# Reading a nanobody interface on a GIY-YIG domain, one change at a time

The target is a GIY-YIG domain-containing protein from Bacteria candidate phyla, and the stretch shown may be just one domain of it. GIY-YIG domains are best known from enzymes that cut DNA. Every structure and every outcome below was computed, and no change in binding was confirmed by measurement.

Target sequence: MHYVYLLLSSKKKWIYIGCTDDLKRRFLDHQKGKILSTKAYKPLCLTYYEAYLNKTDARTREIELKK

The site combines a strand (Y16 to T20), a loop and helix (K34 to Y41) and parts of two other helices (R26, and K55 to K66). It is rich in positive charge, with K11, K12, R26, K39, K55, R59 and K66 all nearby. Between the charges sits a greasier patch around I35, L36 and A40.

The binder is a nanobody, a single antibody domain that makes most of its contacts through three loops, CDR1 to CDR3. Numbering runs sequentially along each chain as shown.

Starting binder sequence: EVQLVESGGGLVQAGDSLRLSCTASGRTSGIIAMAWFRQAPGKEREFVSVINLKDGEPDYADSVRGRFSISADSAKNTVYLQMNSLKPEDTAVYYCAVEFAYYDYDFDYDSNEIHWGQGTQVTVSS

Predicted structure:
Amino acid sequence: MHYVYLLLSSKKKWIYIGCTDDLKRRFLDHQKGKILSTKAYKPLCLTYYEAYLNKTDARTREIELKK
Amino acid sequence: EVQLVESGGGLVQAGDSLRLSCTASGRTSGIIAMAWFRQAPGKEREFVSVINLKDGEPDYADSVRGRFSISADSAKNTVYLQMNSLKPEDTAVYYCAVEFAYYDYDFDYDSNEIHWGQGTQVTVSS
């Protein structure tokens, strides 16, 4: 299963869009501050996700959302 | 491959200031954050400061907040760390780090890649 997800910052008006095959682990990585690009925007909230069987469909959707 | 060049380290007295810089060159497309970490003798490498290159938003470890200031020139892929009111406990090797945003075509991992510099020594004597 492949996930496209959206994080909101509680600190300021900012969004992050990502794609992963392990959403629980990836979100914990963000929360633990392991991702440098999002570290300054913690606390982060997982507000939206979509699940795809097909990796290509998830990637296509991620690109759409980043536009 | 990305090359990271750090400078500005040295020996100073407690209360002094130093300014570190780090320039990324070579393969620099996709750098989205630049950061400083440090490692004191016998300790694990610890986070010092980060700046998001998209909007310039900084963050700091609590131990340096209010004393250190990070800034960036994203057009030059250069990050600076202004270190004020230095203390002996700030003695460490300071490492520059950069994070790339990779759009992994395999999607096996949504992994951001981090590259490390060789480090610059900062020594603060009492």

In the starting model, the binder's E99 hydrogen-bonded to the target's L36 and S37, E57 formed salt bridges with K11 and K12, and N52 and D55 met S37 and Y41.

## 1. P58->T

P58 sits in CDR2, where it only grazed the target's K11 and A40. Threonine swaps a rigid ring for a small polar side chain. By the score the variant was level with the starting design, which stayed the running best. The backbone at T58 now hydrogen-bonded to K11, but one added bond at the rim probably counts for little.

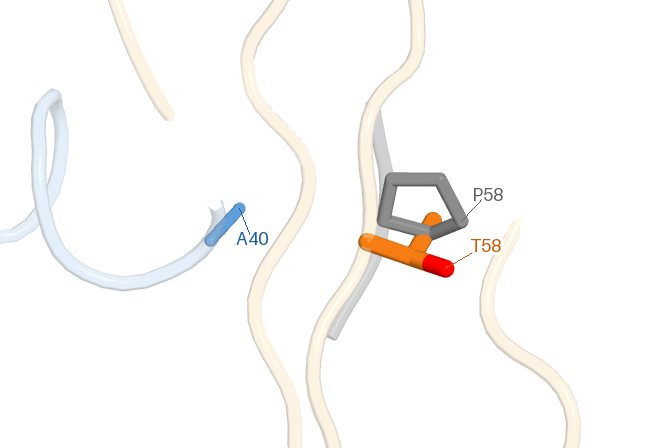
The P58->T change near the target's A40, with the old side chain in gray, the new one in orange and the target in blue. Each close-up shows one of several predicted models, with close polar atoms joined by dashes; the discussion ignores those that don't recur across predictions.

## 2. E99->Q

E99, in CDR3, lay against the target's I35, L36 and S37. Its side chain hydrogen-bonded to the backbone of L36 and S37 and to the side chain of S37. Glutamine is nearly the same size but carries no charge. The change was inferior by the score and was dropped. The model no longer placed the binder reliably, so there are no new contacts to read. The likely loss is the negative charge, which should make for stronger hydrogen bonds.

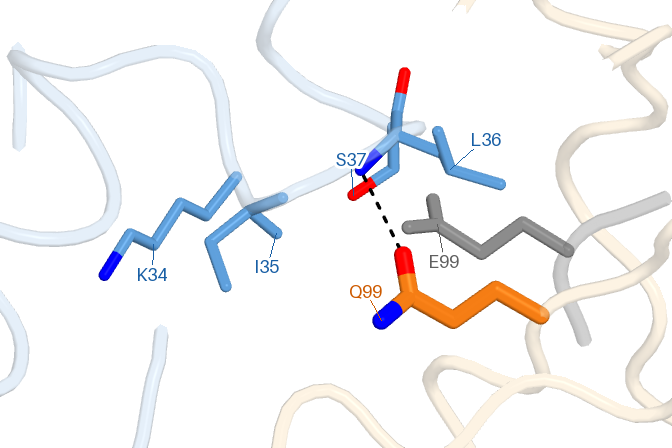
The E99->Q change beside the target's K34, I35, L36 and S37.

## 3. I32->A and N112->F

Two changes came together. I32, in CDR1, rested on the target's S37, and N112, in CDR3, rested on I35. Alanine trims the first side chain, while phenylalanine puts a large aromatic ring at the second. The pair was far superior by the score and became the running best.

F112 now covered both R26 and I35, while A32 kept only a faint contact with S37. Elsewhere, V50 reached A40 and Y103 reached R59. A ring suits a greasy isoleucine and can also stack on an arginine, but the trial cannot divide the credit between the two changes.

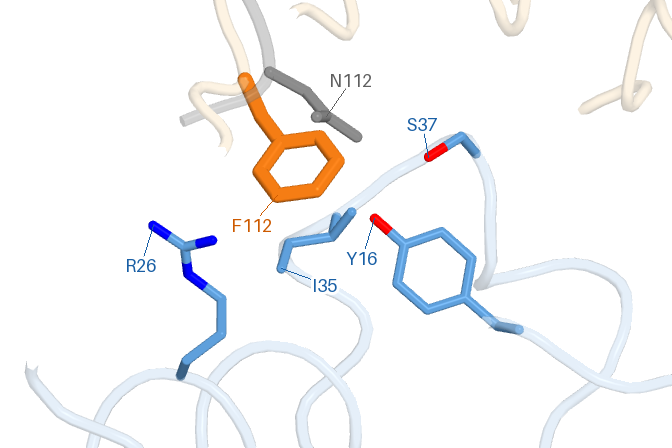
The N112->F change among the target's Y16, R26, I35 and S37.

## 4. D110->G

In the running best, D110 of CDR3 was tied closely to the target's strand. Its backbone and its side chain both hydrogen-bonded to the backbone of C19, and its backbone also bonded to R26. One drawback was the target's E62, a like charge close by. Glycine removes the side chain altogether. The result was far inferior by the score, and D110 stayed. Only a faint contact with R26 remained, and Y103 lost its hold on R59. Without a side chain, and with a more flexible backbone, the loop was probably less well anchored.

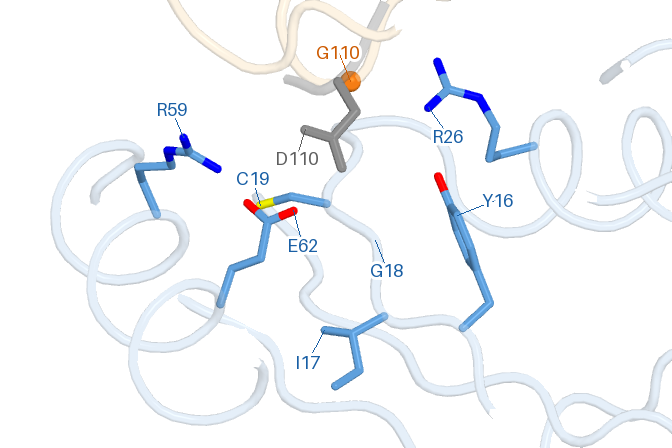
The D110->G change near the target's C19, R26 and E62.

## 5. D110->S

The same aspartate was next replaced by serine, which is small and polar but uncharged. This too was far inferior by the score, and the running best was unchanged. Yet S110 kept the hydrogen bonds to C19 and R26, losing only the closer packing against C19. Contacts of V50 with A40 and of D55 with Y41 also went. The missing charge may matter, but the contacts alone do not explain so large a drop.

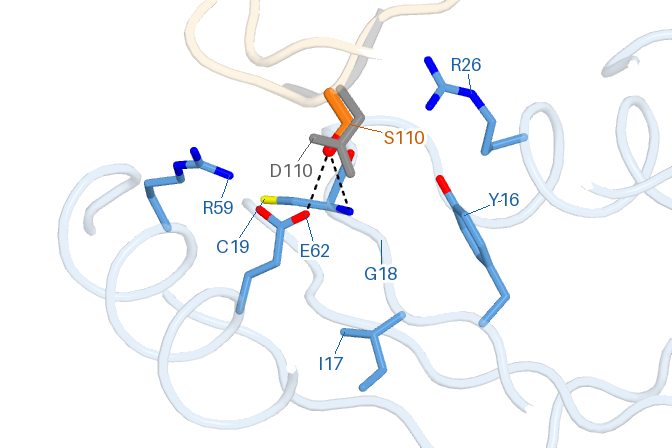
The D110->S change near the target's C19, R26 and E62.

## 6. Y103->L

Y103, in CDR3, laid its ring against the target's R59. Leucine is greasy too, but has no ring and no hydroxyl. The variant was far inferior by the score and was not kept. L103 lost R59 and came only loosely near E62, a poor neighbor for a greasy side chain. An aromatic ring can stack on an arginine in a way leucine cannot, which probably accounts for part of the loss.

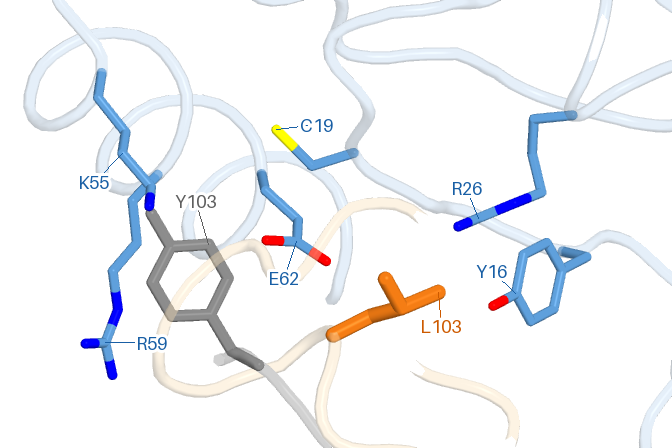
The Y103->L change near the target's C19, R59 and E62.

## 7. D110->E

Glutamate keeps the negative charge of D110 but is one carbon longer. D110's side chain had been bonded to the backbone of the target's C19. By the score, the longer acid was far inferior, and aspartate remained in the running best. E110 bonded to Y16 instead, while the backbone bonds to C19 and R26 survived and E62 was still close. Charge alone evidently did not satisfy this position in the model; the shorter reach of aspartate seems to matter as well.

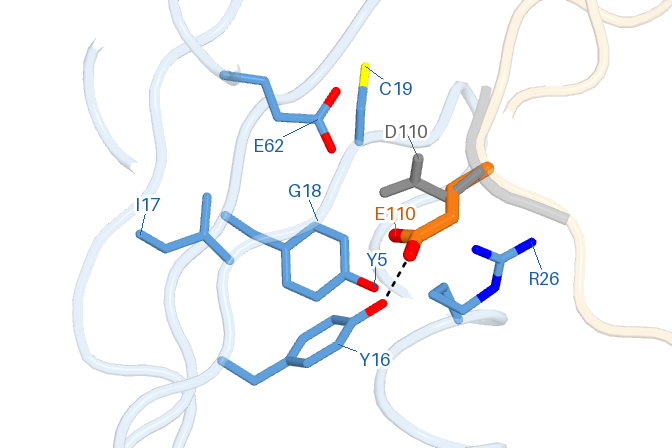
The D110->E change near the target's Y16, C19, R26 and E62.

## 8. Y109->K and F112->Y

Y109, in CDR3, lay against the target's T20 and D21, and F112 covered R26 and I35. Lysine brings a long positive chain to the first position, and tyrosine adds a hydroxyl to the second. Together they were far inferior by the score, so neither was carried forward. K109 found no steady partner, Y112 kept I35 but lost R26, and the whole binder shifted on the target. A positive charge is a doubtful fit on such a basic surface, though the pairing leaves the blame unassigned.

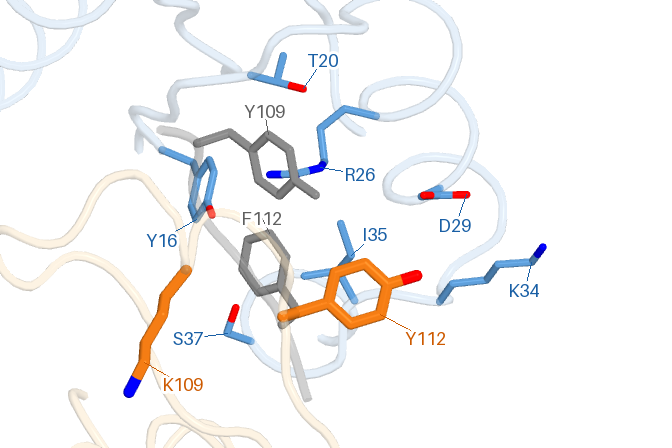
The Y109->K and F112->Y changes near the target's T20, R26 and I35.

## 9. Y109->Q

Here Y109, still resting on the target's T20 and D21, was changed alone, to glutamine. The variant was superior by the score and became the running best. Q109 hydrogen-bonded to T20 and to the backbone of D21 while still lying against T20. A polar, uncharged side chain probably suits these polar neighbors better than a ring does.

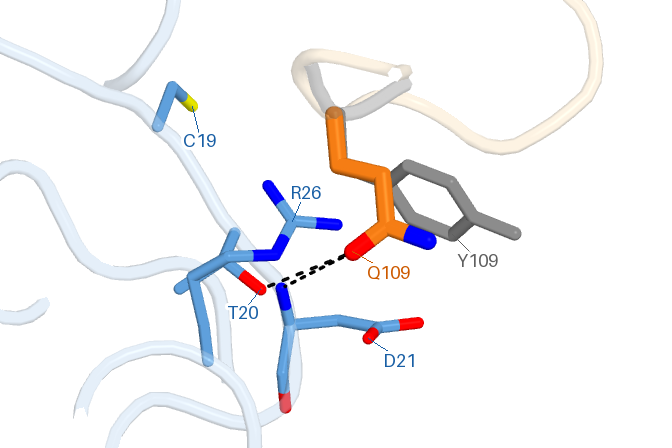
The Y109->Q change near the target's T20, D21 and R26.

## 10. F112->L

F112 still spanned the target's R26 and I35. Leucine keeps the greasy character but loses the ring. The outcome was far inferior by the score, and phenylalanine stayed. L112 held I35 but not R26, the binder shifted, and Y103 lost C19. The flat ring's ability to cover both residues is the likeliest difference.

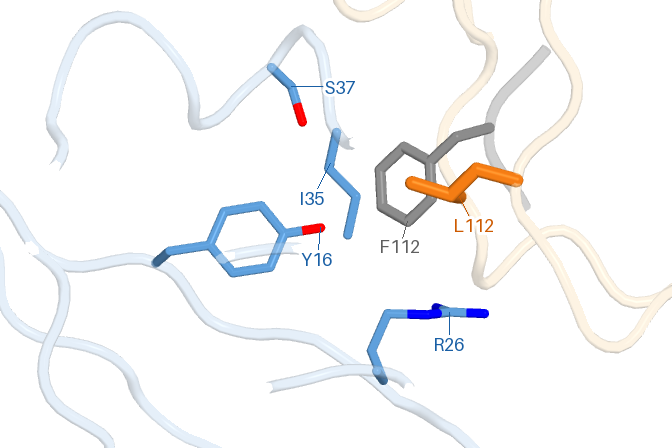
The F112->L change near the target's Y16, R26 and I35.

## 11. D108->S

D108, in CDR3, formed a salt bridge with the target's K55 and lay against it. Serine is shorter and uncharged. The two designs were level by the score, so the running best stood. S108 still touched K55, without the salt bridge. Such a bridge, if exposed to water, often adds little, which would fit this result.

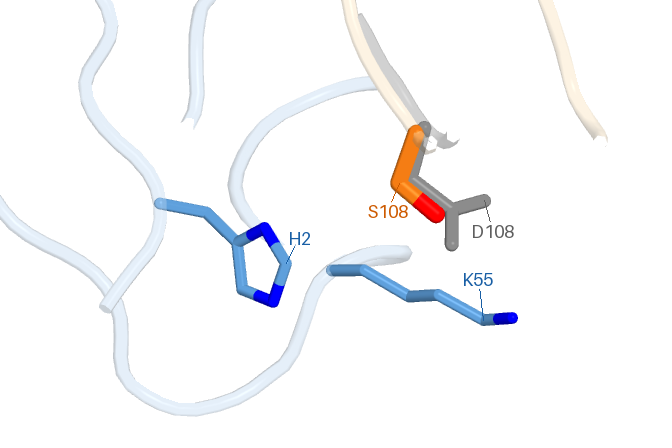
The D108->S change near the target's H2 and K55.

## 12. N52->M and D108->E

N52, in CDR2, hydrogen-bonded through its side chain to the backbone of the target's S37 and rested on Y41. D108 had its salt bridge with K55. Methionine is greasy and flexible; glutamate is a longer acid. The pair was inferior by the score and was set aside.

M52 spread over S37, A40 and Y41 but gave up the hydrogen bond, and E108 kept the bridge to K55. A33 and V50 both lost L36. The lost bond at position 52 is a reasonable suspect, not an isolated cause.

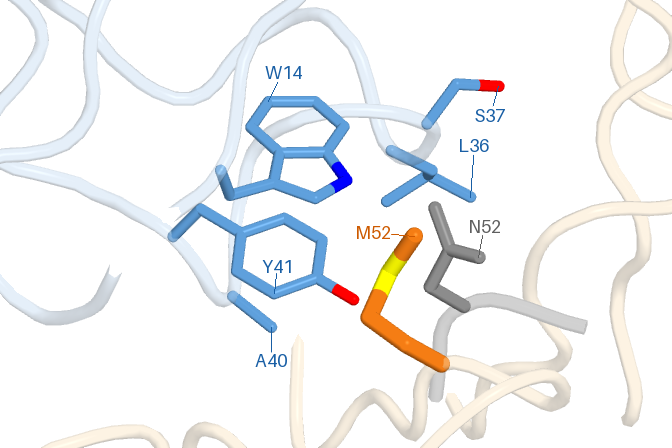
The N52->M change near the target's S37, A40 and Y41.

## 13. Y103->Q

Y103 now rested on both C19 and R59 of the target. Glutamine offers polarity without a ring. It proved inferior by the score, and tyrosine was retained. Q103 gained a hydrogen bond to Y16, and neighboring Y105 moved onto R59 and I63. Those gains did not make up for the ring, perhaps because tyrosine covers more surface.

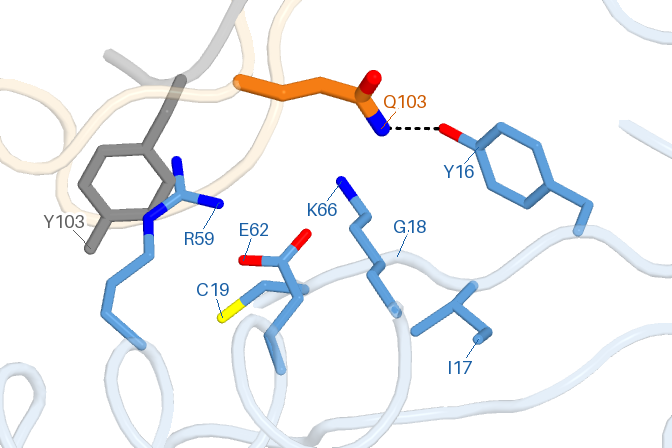
The Y103->Q change near the target's Y16, C19 and R59.

## 14. D59->P

D59, at the end of CDR2, lay against the target's A40. Proline is uncharged and stiffens the backbone. This variant was far inferior by the score and went no further. P59 still touched A40, but V50 lost A40, N52 lost Y41 and E57 lost its bridge to K11. Proline's rigidity may have disturbed the loop around it.

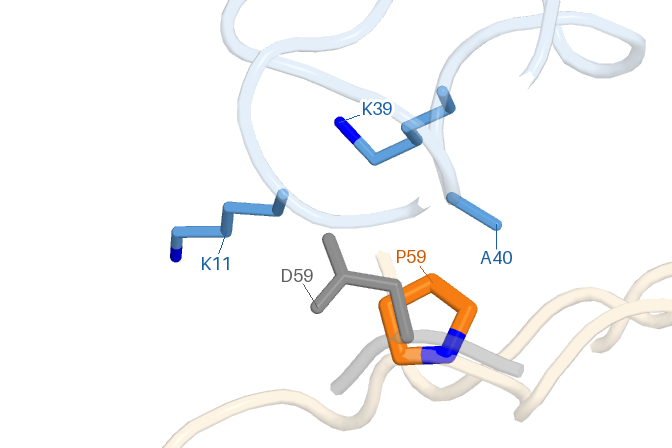
The D59->P change near the target's K11, K39 and A40.

## 15. E57->A and D108->G

E57, in CDR2, bridged the target's K11 and K12 and lay across A40 and Y41, while D108 bridged K55. Both replacements remove the charge and most of the side chain. By the score the result was level, and the running best did not change. A57 kept only Y41, and the backbone at G108 hydrogen-bonded to H2. The lost salt bridges may have been worth little, although opposing effects could also have cancelled.

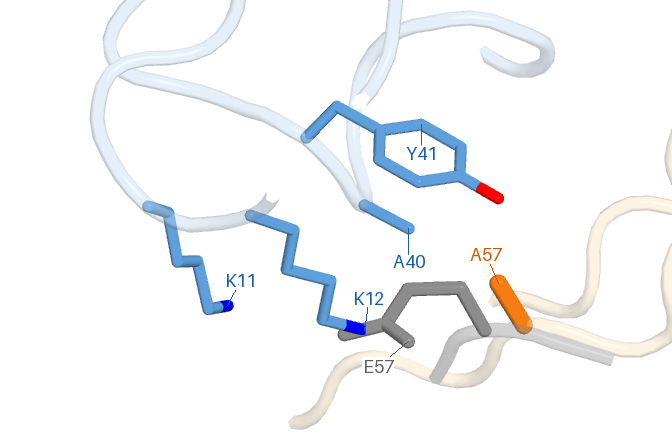
The E57->A change near the target's K11, K12, A40 and Y41.

## 16. D55->N and F112->Y

D55, in CDR2, hydrogen-bonded to the target's Y41 and lay against it; F112 covered R26 and I35. Asparagine removes a charge, and tyrosine adds a hydroxyl. The pair was far inferior by the score and was rejected. N55 kept its hydrogen bond, while Y112 bonded to Y16 and held R26 but lost I35. A hydroxyl may sit poorly beside greasy I35, but the two changes cannot be separated.

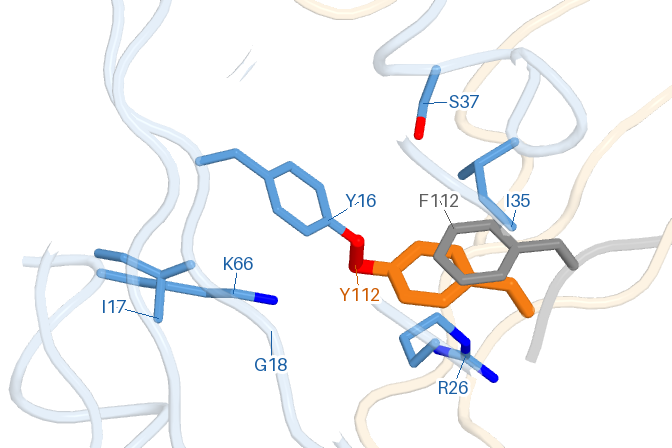
The F112->Y change near the target's Y16, R26 and I35.

## 17. E99->I

E99 still held L36 and S37 of the target through its hydrogen bonds. Isoleucine is greasy and branched. The change was far inferior by the score, leaving E99 in place. Again the binder could not be placed reliably. An isoleucine side chain cannot hydrogen-bond at all, which probably explains much of the loss.

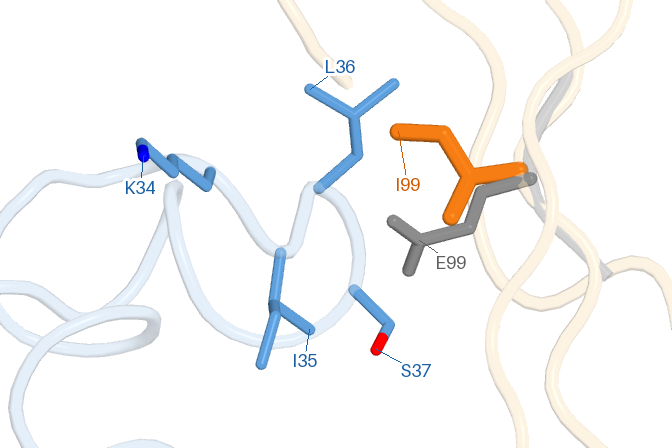
The E99->I variant, laid onto the earlier design's pose, near the target's I35, L36 and S37.

## 18. D110->G

This change returned, now in a binder carrying Q109. D110 still bonded to the target's C19 and R26. Glycine was once more far inferior by the score, and the running best held. G110 kept only a faint contact with R26, and D108 lost K55. Q109 evidently did not make up for the missing aspartate side chain.

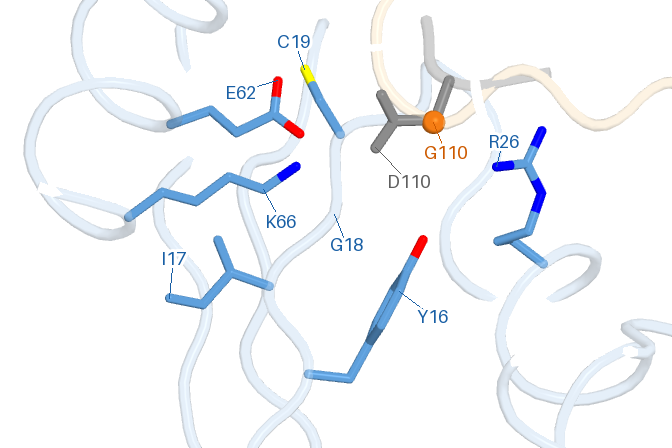
The D110->G change near the target's C19, R26 and E62.

## 19. F107->S

F107, in CDR3, came only faintly near the target's D21. Serine replaces a large greasy ring with a small polar group. The variant was superior by the score and became the running best. S107 touched the target no more than F107 had, and Q109 now bonded to the side chain of D21 instead of its backbone. The contacts explain little here; relief from an exposed greasy ring is one possibility.

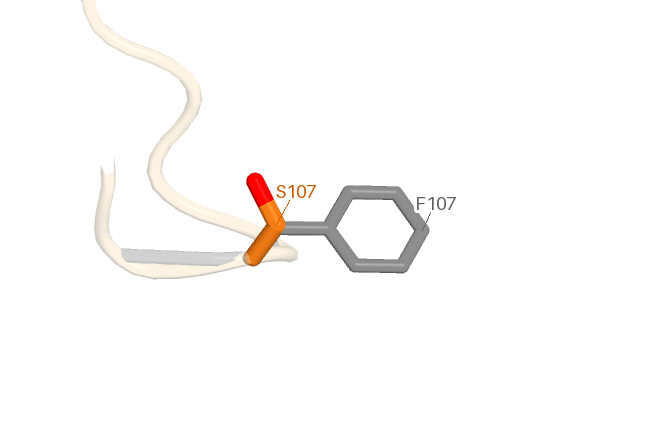
The F107->S change, with no target residue close enough to be drawn.

## The overall best

The best design was the one from trial 19. It differs from the start by I32->A, F107->S, Y109->Q and N112->F, and was far superior to it by the score.

Final binder sequence: EVQLVESGGGLVQAGDSLRLSCTASGRTSGIAAMAWFRQAPGKEREFVSVINLKDGEPDYADSVRGRFSISADSAKNTVYLQMNSLKPEDTAVYYCAVEFAYYDYDSDQDSFEIHWGQGTQVTVSS

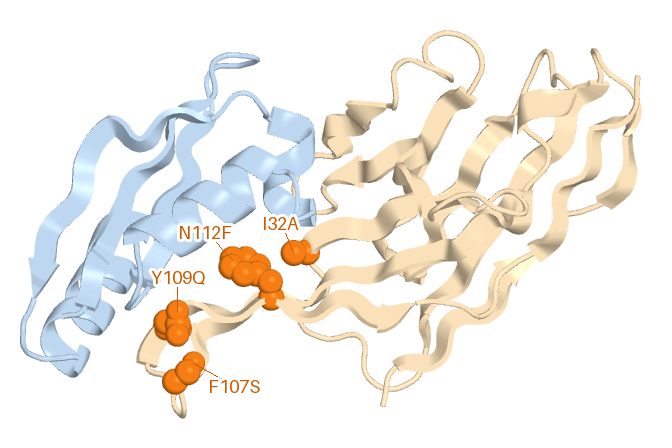
The whole final complex, with the target in pale blue, the binder in pale orange and the changed side chains as orange spheres.

## What this target wants from a binder

The predictions favor a CDR3 that carries most of the interface. Position 99 calls for glutamate, hydrogen-bonded to L36 and S37; neither a neutral look-alike nor a greasy side chain replaced it. Position 110 calls for aspartate against C19 and R26, since glycine, serine and the longer glutamate all fell far short.

Two positions favor aromatic rings. Tyrosine at 103 outdid leucine and glutamine beside C19 and R59. Phenylalanine at 112 outdid leucine over R26 and I35; tyrosine there appeared only in losing pairs, so the case against it is weaker. Phenylalanine's own arrival was paired with I32->A.

Near T20 and D21, glutamine at 109 was favored over tyrosine, and serine at 107 over phenylalanine. Lysine at 109 is best avoided, though it was tried only in a pair.

In CDR2, the predictions advise against proline at 59 and give a tentative reason to keep N52 and D55, whose replacements were each tested alongside another change. Salt bridges to the surrounding lysines look less essential: losing the one at 108 cost nothing by the score, and E57 may be similarly replaceable. On this basic surface, well-placed acids and rings appear to matter more than the sheer number of charges.